Engineer: The target is a bacterial Rrf2 family transcriptional regulator.

Target sequence: MQVSKTLDYAVRSLSFMASSVDENITIKLVSEKQHIPHSYLAKIMRKLVQRGILSSSSGPDGGYFFKKDPKSISLKEVYEAIEGDLQLVDCMDGDQVCELFKTCNQRTIWDHLQLNTLDFLSKISVKDIATKKFILKLRGEHERGIKN

Starting minibinder: QKERLKEILDVLIRLFKKLKDREVRRIIRQLIMIARVLMEYEGEEEREIAMRQMKILLSEFKSIKKSMSKEDQERADYMISLIERFLREMEEQ

This is the structural model for those sequences.
């Protein structure tokens, strides 16, 4: 698992867009406001469209908007769109499943860490990052009806 | 139950070897990891985490299942039914 420059830029861009009053945001505006090279940002935006996080619109500068509510877009989804599958131990590379899978005590530790990491990322939305409301979700609270 | 998790794990491994689509394999790989954690771990907190992630992954899988062949959809439906049954039993405890 890695927090790459690409992931950092993707999260910055989505957070900026989620905070904007306008639904359709140009690459130029994101590039300028988030200090991301335009060509690099274009690659990131294409990945986010391909993964169903954003939609694009046609026009002289082009534009992007959320395909679904930023409250429903998890950091897990953003991570997987940018980095791919989270794997700590490569016992299932390609078509192979490690024959020692059942007896590998070390794998249990990494599976546990991976599960907790995925759960942590799944509890934080793009909207939470944009509004800094993620602290309540990190404390293990989920959206029960009690607090509304 | 460990025996039901072993059955689920066996089905998941067979599907992983059979199905080649990248997103299908990502989902199956994560379900295998969760099943393994549940076989080795009895903590209530981790159980709740695992069940939440299984539900998320099943929802994703159902969404992409529709693009599969009918034969592969039948295999996927069997896996889904096993996991859904497991989740119901866990919630009833």

Analyst: None of these binders has been made or tested, so every structure and binding effect is a prediction.

Engineer: The first variant combines Q30V, R36E and I49Y. The binder's Gln30 hydrogen-bonds to the target's Glu80 and Asp85 and touches Leu118. Our Arg36 pairs with its Asp111 beside Arg107, and our Ile49 rests against its Leu115 and Asp119. What happens?

Analyst: Predicted binding is greatly reduced, and the complex cannot be placed reliably. Valine cannot make glutamine's side-chain hydrogen bonds, glutamate could repel Asp111, and tyrosine may be too bulky, but these effects cannot be separated. The starting design remains the template.

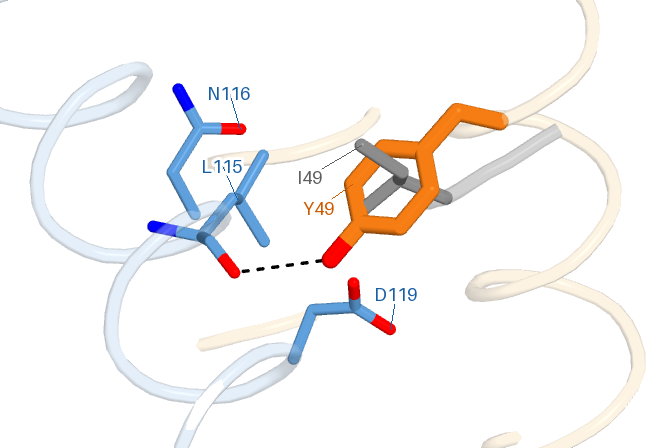
I49Y near the target's Leu115, Asn116 and Asp119, with the old side chain gray, the new one orange and target residues blue. Throughout, dashed lines are the polar contacts of just the one model drawn; the discussion ignores those that don't recur across predictions.

Engineer: What about E48R? Our Glu48, in helix 3, has no lasting contact with the target.

Analyst: Predicted binding is essentially unchanged. Arginine finds no regular partner either, which probably explains why the charge reversal matters so little. The edit is not kept.

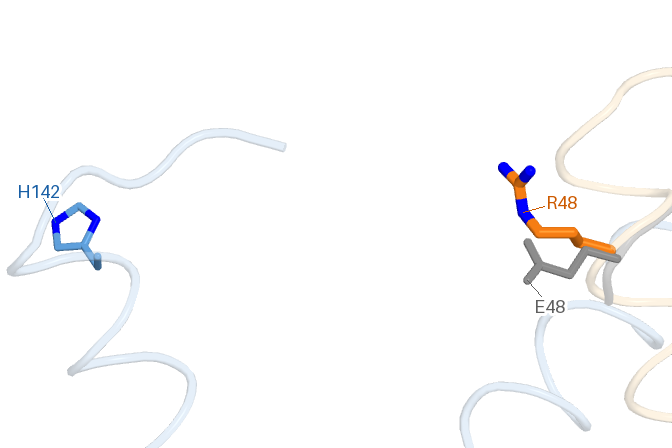
E48R, shown with the target's His142.

Engineer: And I13M, M33D and V37I? Our Ile13 is away from the interface. In helix 2, Met33 lies against the target's Asp111, Gln114 and Leu115, and Val37 against its Asp111, His112 and Leu115.

Analyst: The calculation strongly disfavors them and gives no trustworthy complex. Aspartate would put a negative charge beside Asp111 and remove nonpolar cover from Leu115. That is a plausible cause, though the other edits may contribute.

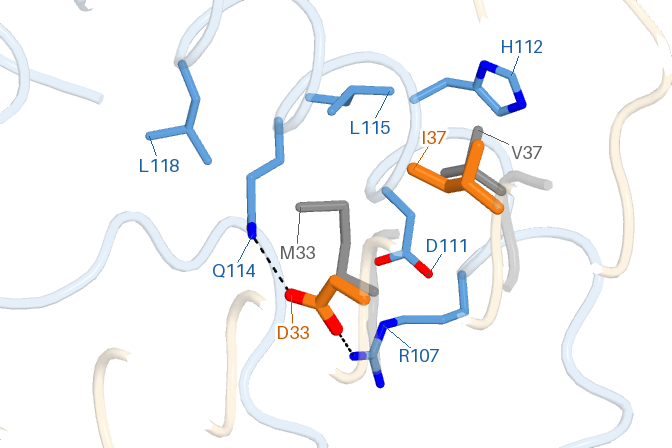
M33D and V37I among the target's Arg107, Asp111, His112, Gln114, Leu115 and Leu118.

Engineer: Next are M33L and Y41F. Our Met33 has those same neighbors, and Tyr41, in a loop, leans on the target's His112.

Analyst: Predicted affinity increases, and this becomes the template. Leu33 keeps methionine's contacts, Phe41 touches the target's Thr108 as well as His112, and our Gln30 gains a hydrogen bond to its Lys76. Less flexible leucine and a ring with no hydroxyl may suit this surface, but neither edit can take the credit alone.

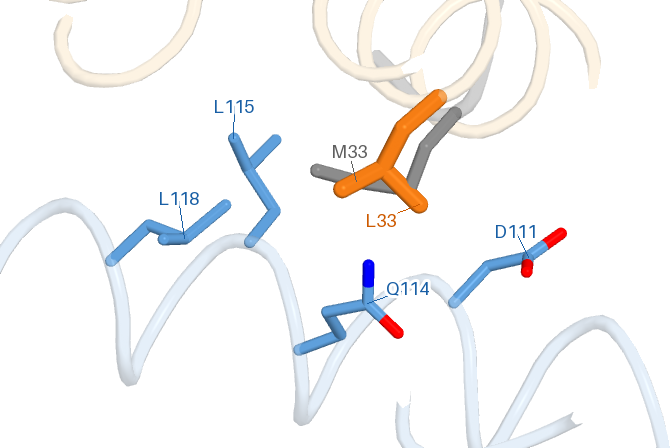
M33L beside the target's Asp111, Gln114, Leu115 and Leu118.

Engineer: How do L33V, I34V and R85S fare? Our Leu33 covers the target's Asp111, Gln114 and Leu115, Ile34 also meets Leu115, and our Arg85, in helix 4, has no target partner.

Analyst: The modelled interaction gets weaker, so the template stays. Val33 reaches only Asp111, Val34 just grazes Leu115, and Ser85 remains out of contact. Our Glu40 gains a hydrogen bond to the target's Thr108, but those from our Gln30 to Lys76 and our Glu46 to His112 disappear. The shorter side chains probably leave Leu115 poorly covered.

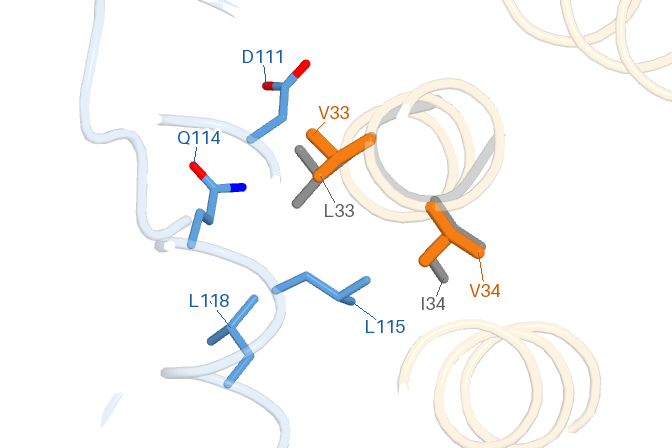
L33V and I34V facing the target's Asp111, Gln114, Leu115 and Leu118.

Engineer: Consider I13M, R26L and I49E. Our Ile13 is outside the interface. Arg26, in helix 2, forms a salt bridge with the target's Glu80, touches Asp85 and sits near the positive Lys76. Our Ile49 meets its Leu115 and Asp119.

Analyst: The set is computed to be very unfavorable, with no dependable binding geometry. Leucine cannot form the salt bridge, and Glu49 would bring a like charge toward Asp119. Either could be responsible.

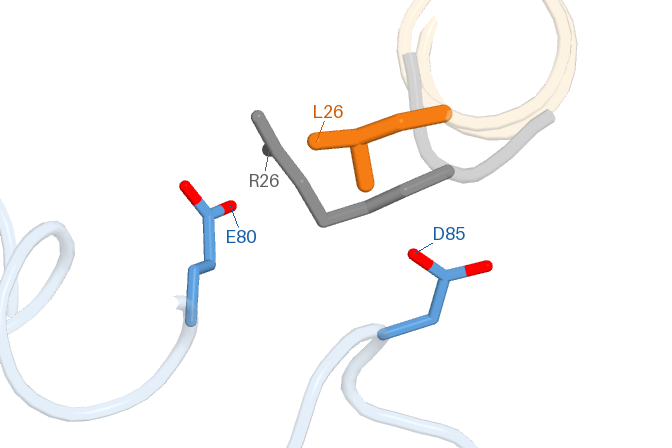
R26L next to the target's Glu80 and Asp85.

Engineer: What of R26Y, I49T and L57Y? Our Arg26 and Ile49 have the contacts just described, and Leu57, in helix 3, brushes the target's Lys76.

Analyst: Predicted affinity decreases sharply, and again the binder's placement is uncertain. Both variants that replace Arg26 fare badly, which suggests this acidic patch prefers a positive partner, although both carry other edits.

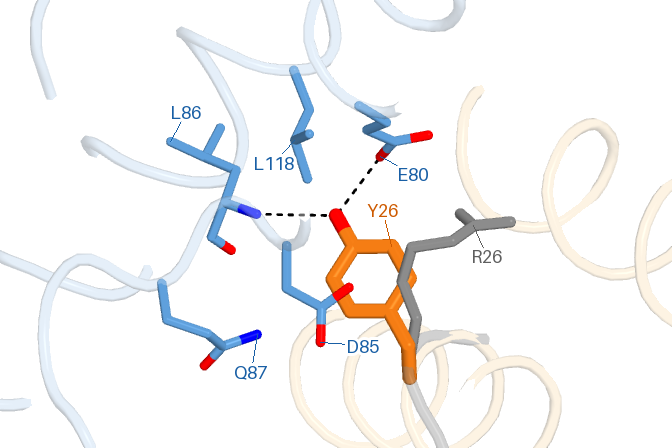
R26Y with the target's Glu80, Asp85, Leu86, Gln87 and Leu118.

Engineer: And Q30N alone? Our Gln30 now hydrogen-bonds to the target's Lys76, Glu80 and Asp85 and rests against Leu118.

Analyst: Predicted binding is reduced, so glutamine stays. Asn30 loses the hydrogen bonds and only skims Asp85, Gln114 and Leu118. It offers the same amide on a chain one carbon shorter, so reach appears to matter here.

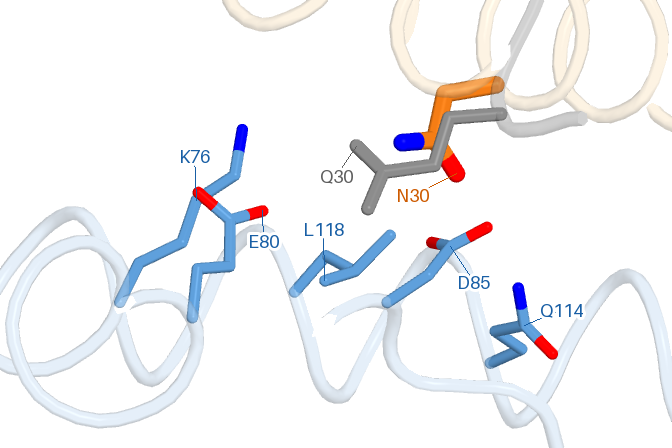
Q30N amid the target's Lys76, Glu80, Asp85, Gln114 and Leu118.

Engineer: What does E23D do? Our Glu23, in helix 2, forms a salt bridge with the target's Arg51.

Analyst: The calculation favors it, and it joins the template. Asp23 makes the same salt bridge, so the contacts do not explain the gain. A shorter side chain might give up less freedom on pairing, but that is conjecture.

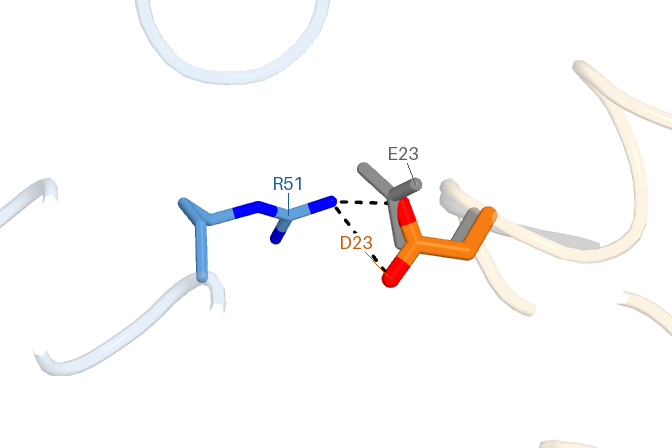
E23D opposite the target's Arg51.

Engineer: Now L33V with I56V. Our Leu33 lies against the target's Asp111, Gln114 and Leu115, while Ile56, in helix 3, lightly touches its Lys76 and Ser122.

Analyst: The modelled interaction gets much weaker, and neither edit is kept. Val33 again retains only Asp111, Val56 falls out of contact, and our Gln53 loses its hydrogen bond to Lys76. Our Arg29 gains a hydrogen bond to the target's Gln87 and our Ile32 meets its Met92, apparently without compensating. Valine looks too short for position 33, though it never appears alone.

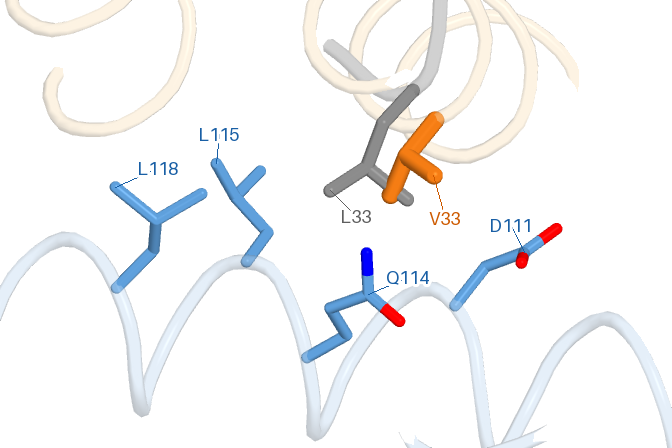
L33V near the target's Asp111, Gln114, Leu115 and Leu118.

Engineer: How about R36Q and I49V? In this template our Arg36 sits near the target's similarly charged Arg107, and our Ile49 touches its Leu115 and Asp119.

Analyst: The pair is computed to be unfavorable and is dropped. Val49 keeps both contacts, while Gln36 only grazes Asp111. Removing a possible repulsion brings no net benefit, perhaps because arginine can also attract Asp111, as in the starting design. The smaller valine could contribute too.

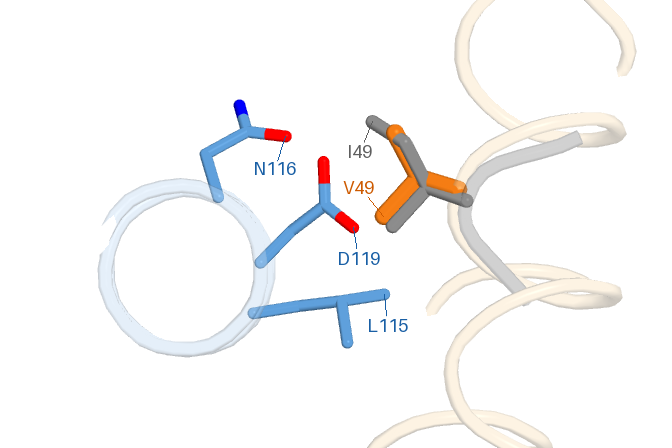
I49V against the target's Leu115, Asn116 and Asp119.

Engineer: Then F16L, E40A and M68L? Our Phe16, in helix 1, touches the target's Met92, and Glu40, in helix 2, touches its Thr108. Our Met68 is in a loop away from the interface.

Analyst: Predicted binding is improved, and all three enter the template. Leu16 lets go of Met92, Ala40 has only faint contact with Thr108, and Leu68 stays clear of the target. Our Gln30 loses its hydrogen bond to Asp85, and our Arg22 is no longer close to the target's Arg51. Less repulsion there might help, but the contacts offer no clear explanation.

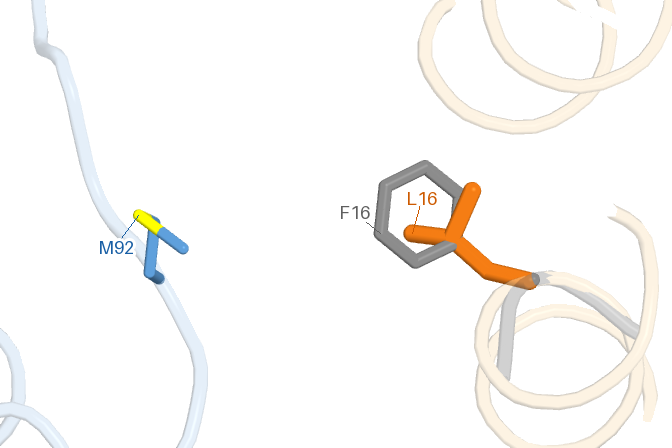
F16L beside the target's Met92.

Engineer: What about K17R, E46S and Q53I? Our Lys17 has no target partner. In helix 3, Glu46 hydrogen-bonds to the target's His112, while Gln53 hydrogen-bonds to its Lys76, Asp119 and Ser122 and lies against Leu115.

Analyst: Predicted affinity decreases greatly, and no reliable arrangement emerges, so the template stands. Isoleucine cannot replace glutamine's hydrogen bonds, and serine may not reach His112. Both losses could matter.

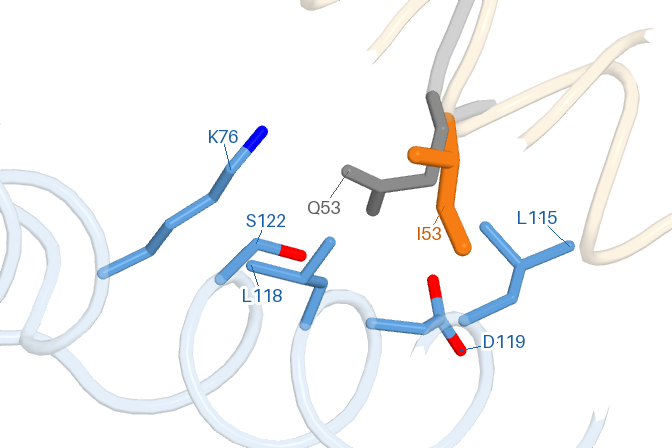
Q53I with the variant superimposed on the template's pose, showing the target's Lys76, Leu115, Leu118, Asp119 and Ser122.

Engineer: And I49T by itself? Our Ile49 still contacts the target's Leu115 and Asp119.

Analyst: The modelled interaction is about as strong as before, and isoleucine stays. Thr49 keeps both contacts, and our Arg22 is again near the target's Arg51. Threonine's similar branched shape seems sufficient. This hints that the other edits drove the earlier losses with I49T and I49V, although the templates differ.

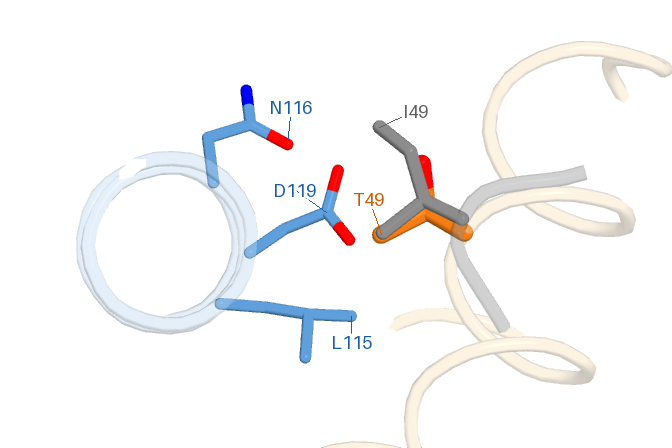
I49T by the target's Leu115, Asn116 and Asp119.

Engineer: Next, M51L with Q53V. Our Met51 makes no regular target contact, and Gln53 bonds to the target's Lys76, Asp119 and Ser122.

Analyst: The calculation strongly disfavors the pair and cannot settle on a complex. As with isoleucine, valine removes the amide from a polar site. That is the likelier cause, though M51L could affect the binder's own fold.

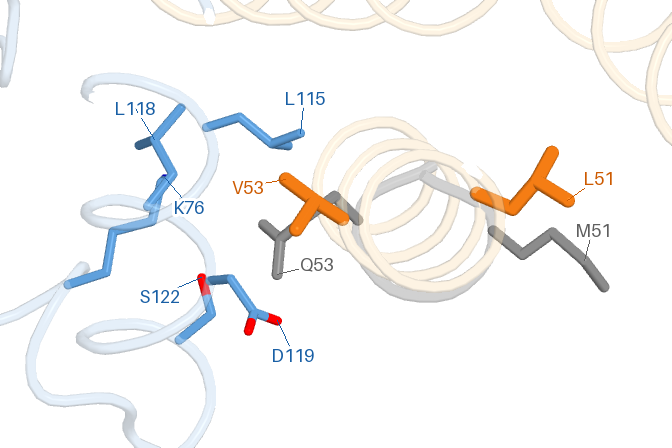
Q53V and M51L, with the target's Lys76, Leu115, Leu118, Asp119 and Ser122.

Engineer: How do I13L, L33E and F41L fare? Our Ile13 is off the interface, Leu33 meets the target's Asp111, Gln114 and Leu115, and Phe41 rests against its Thr108 and His112.

Analyst: Predicted binding is greatly reduced, with no credible placement, so these are discarded. Glutamate, like aspartate before it, would put an acid beside Asp111. Losing the ring next to His112 may add to the cost.

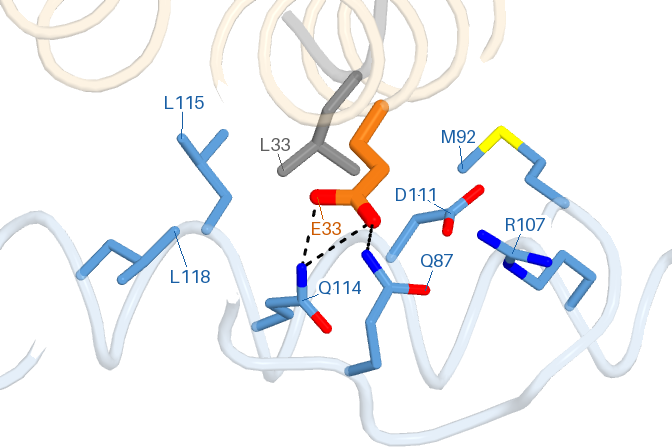
L33E with the target's Gln87, Met92, Arg107, Asp111, Gln114, Leu115 and Leu118.

Engineer: Which design comes out best overall?

Analyst: The template carrying F16L, E23D, M33L, E40A, Y41F and M68L. Its predicted binding is much improved over the start, and its interface is modelled with confidence.

Final sequence: QKERLKEILDVLIRLLKKLKDRDVRRIIRQLILIARVLMAFEGEEEREIAMRQMKILLSEFKSIKKSLSKEDQERADYMISLIERFLREMEEQ

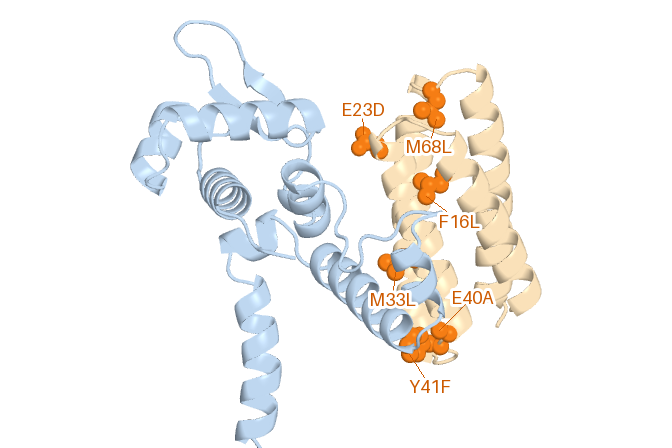
The whole final complex, with the target pale blue, the binder pale orange and the side chains that differ from the start as orange spheres.

Engineer: So what does this target want from a binder?

Analyst: The predictions favor nonpolar cover around the target's Leu115, supplied by the binder's Leu33, Ile34, Val37 and Ile49, with Phe41 against the target's Thr108 and His112. Position 49 also accepts threonine. They favor glutamine at binder positions 30 and 53, the first reaching the target's Lys76 and Glu80, the second its Lys76, Asp119 and Ser122.

Around these, the favored design matches charges. Its Asp23 pairs with the target's Arg51, and its Arg26, Arg29, Arg36 and Arg52 pair with the target's Glu80, Asp85, Asp111 and Asp119, respectively. Its Glu46 hydrogen-bonds to the target's His112.

The calculations argue against shortening Gln30. More tentatively, since those edits come in groups, they discourage valine or an acid at binder position 33, nonpolar replacements for Gln30 or Gln53, tyrosine or glutamate at 49, and giving up the positive charge at 26 or 36.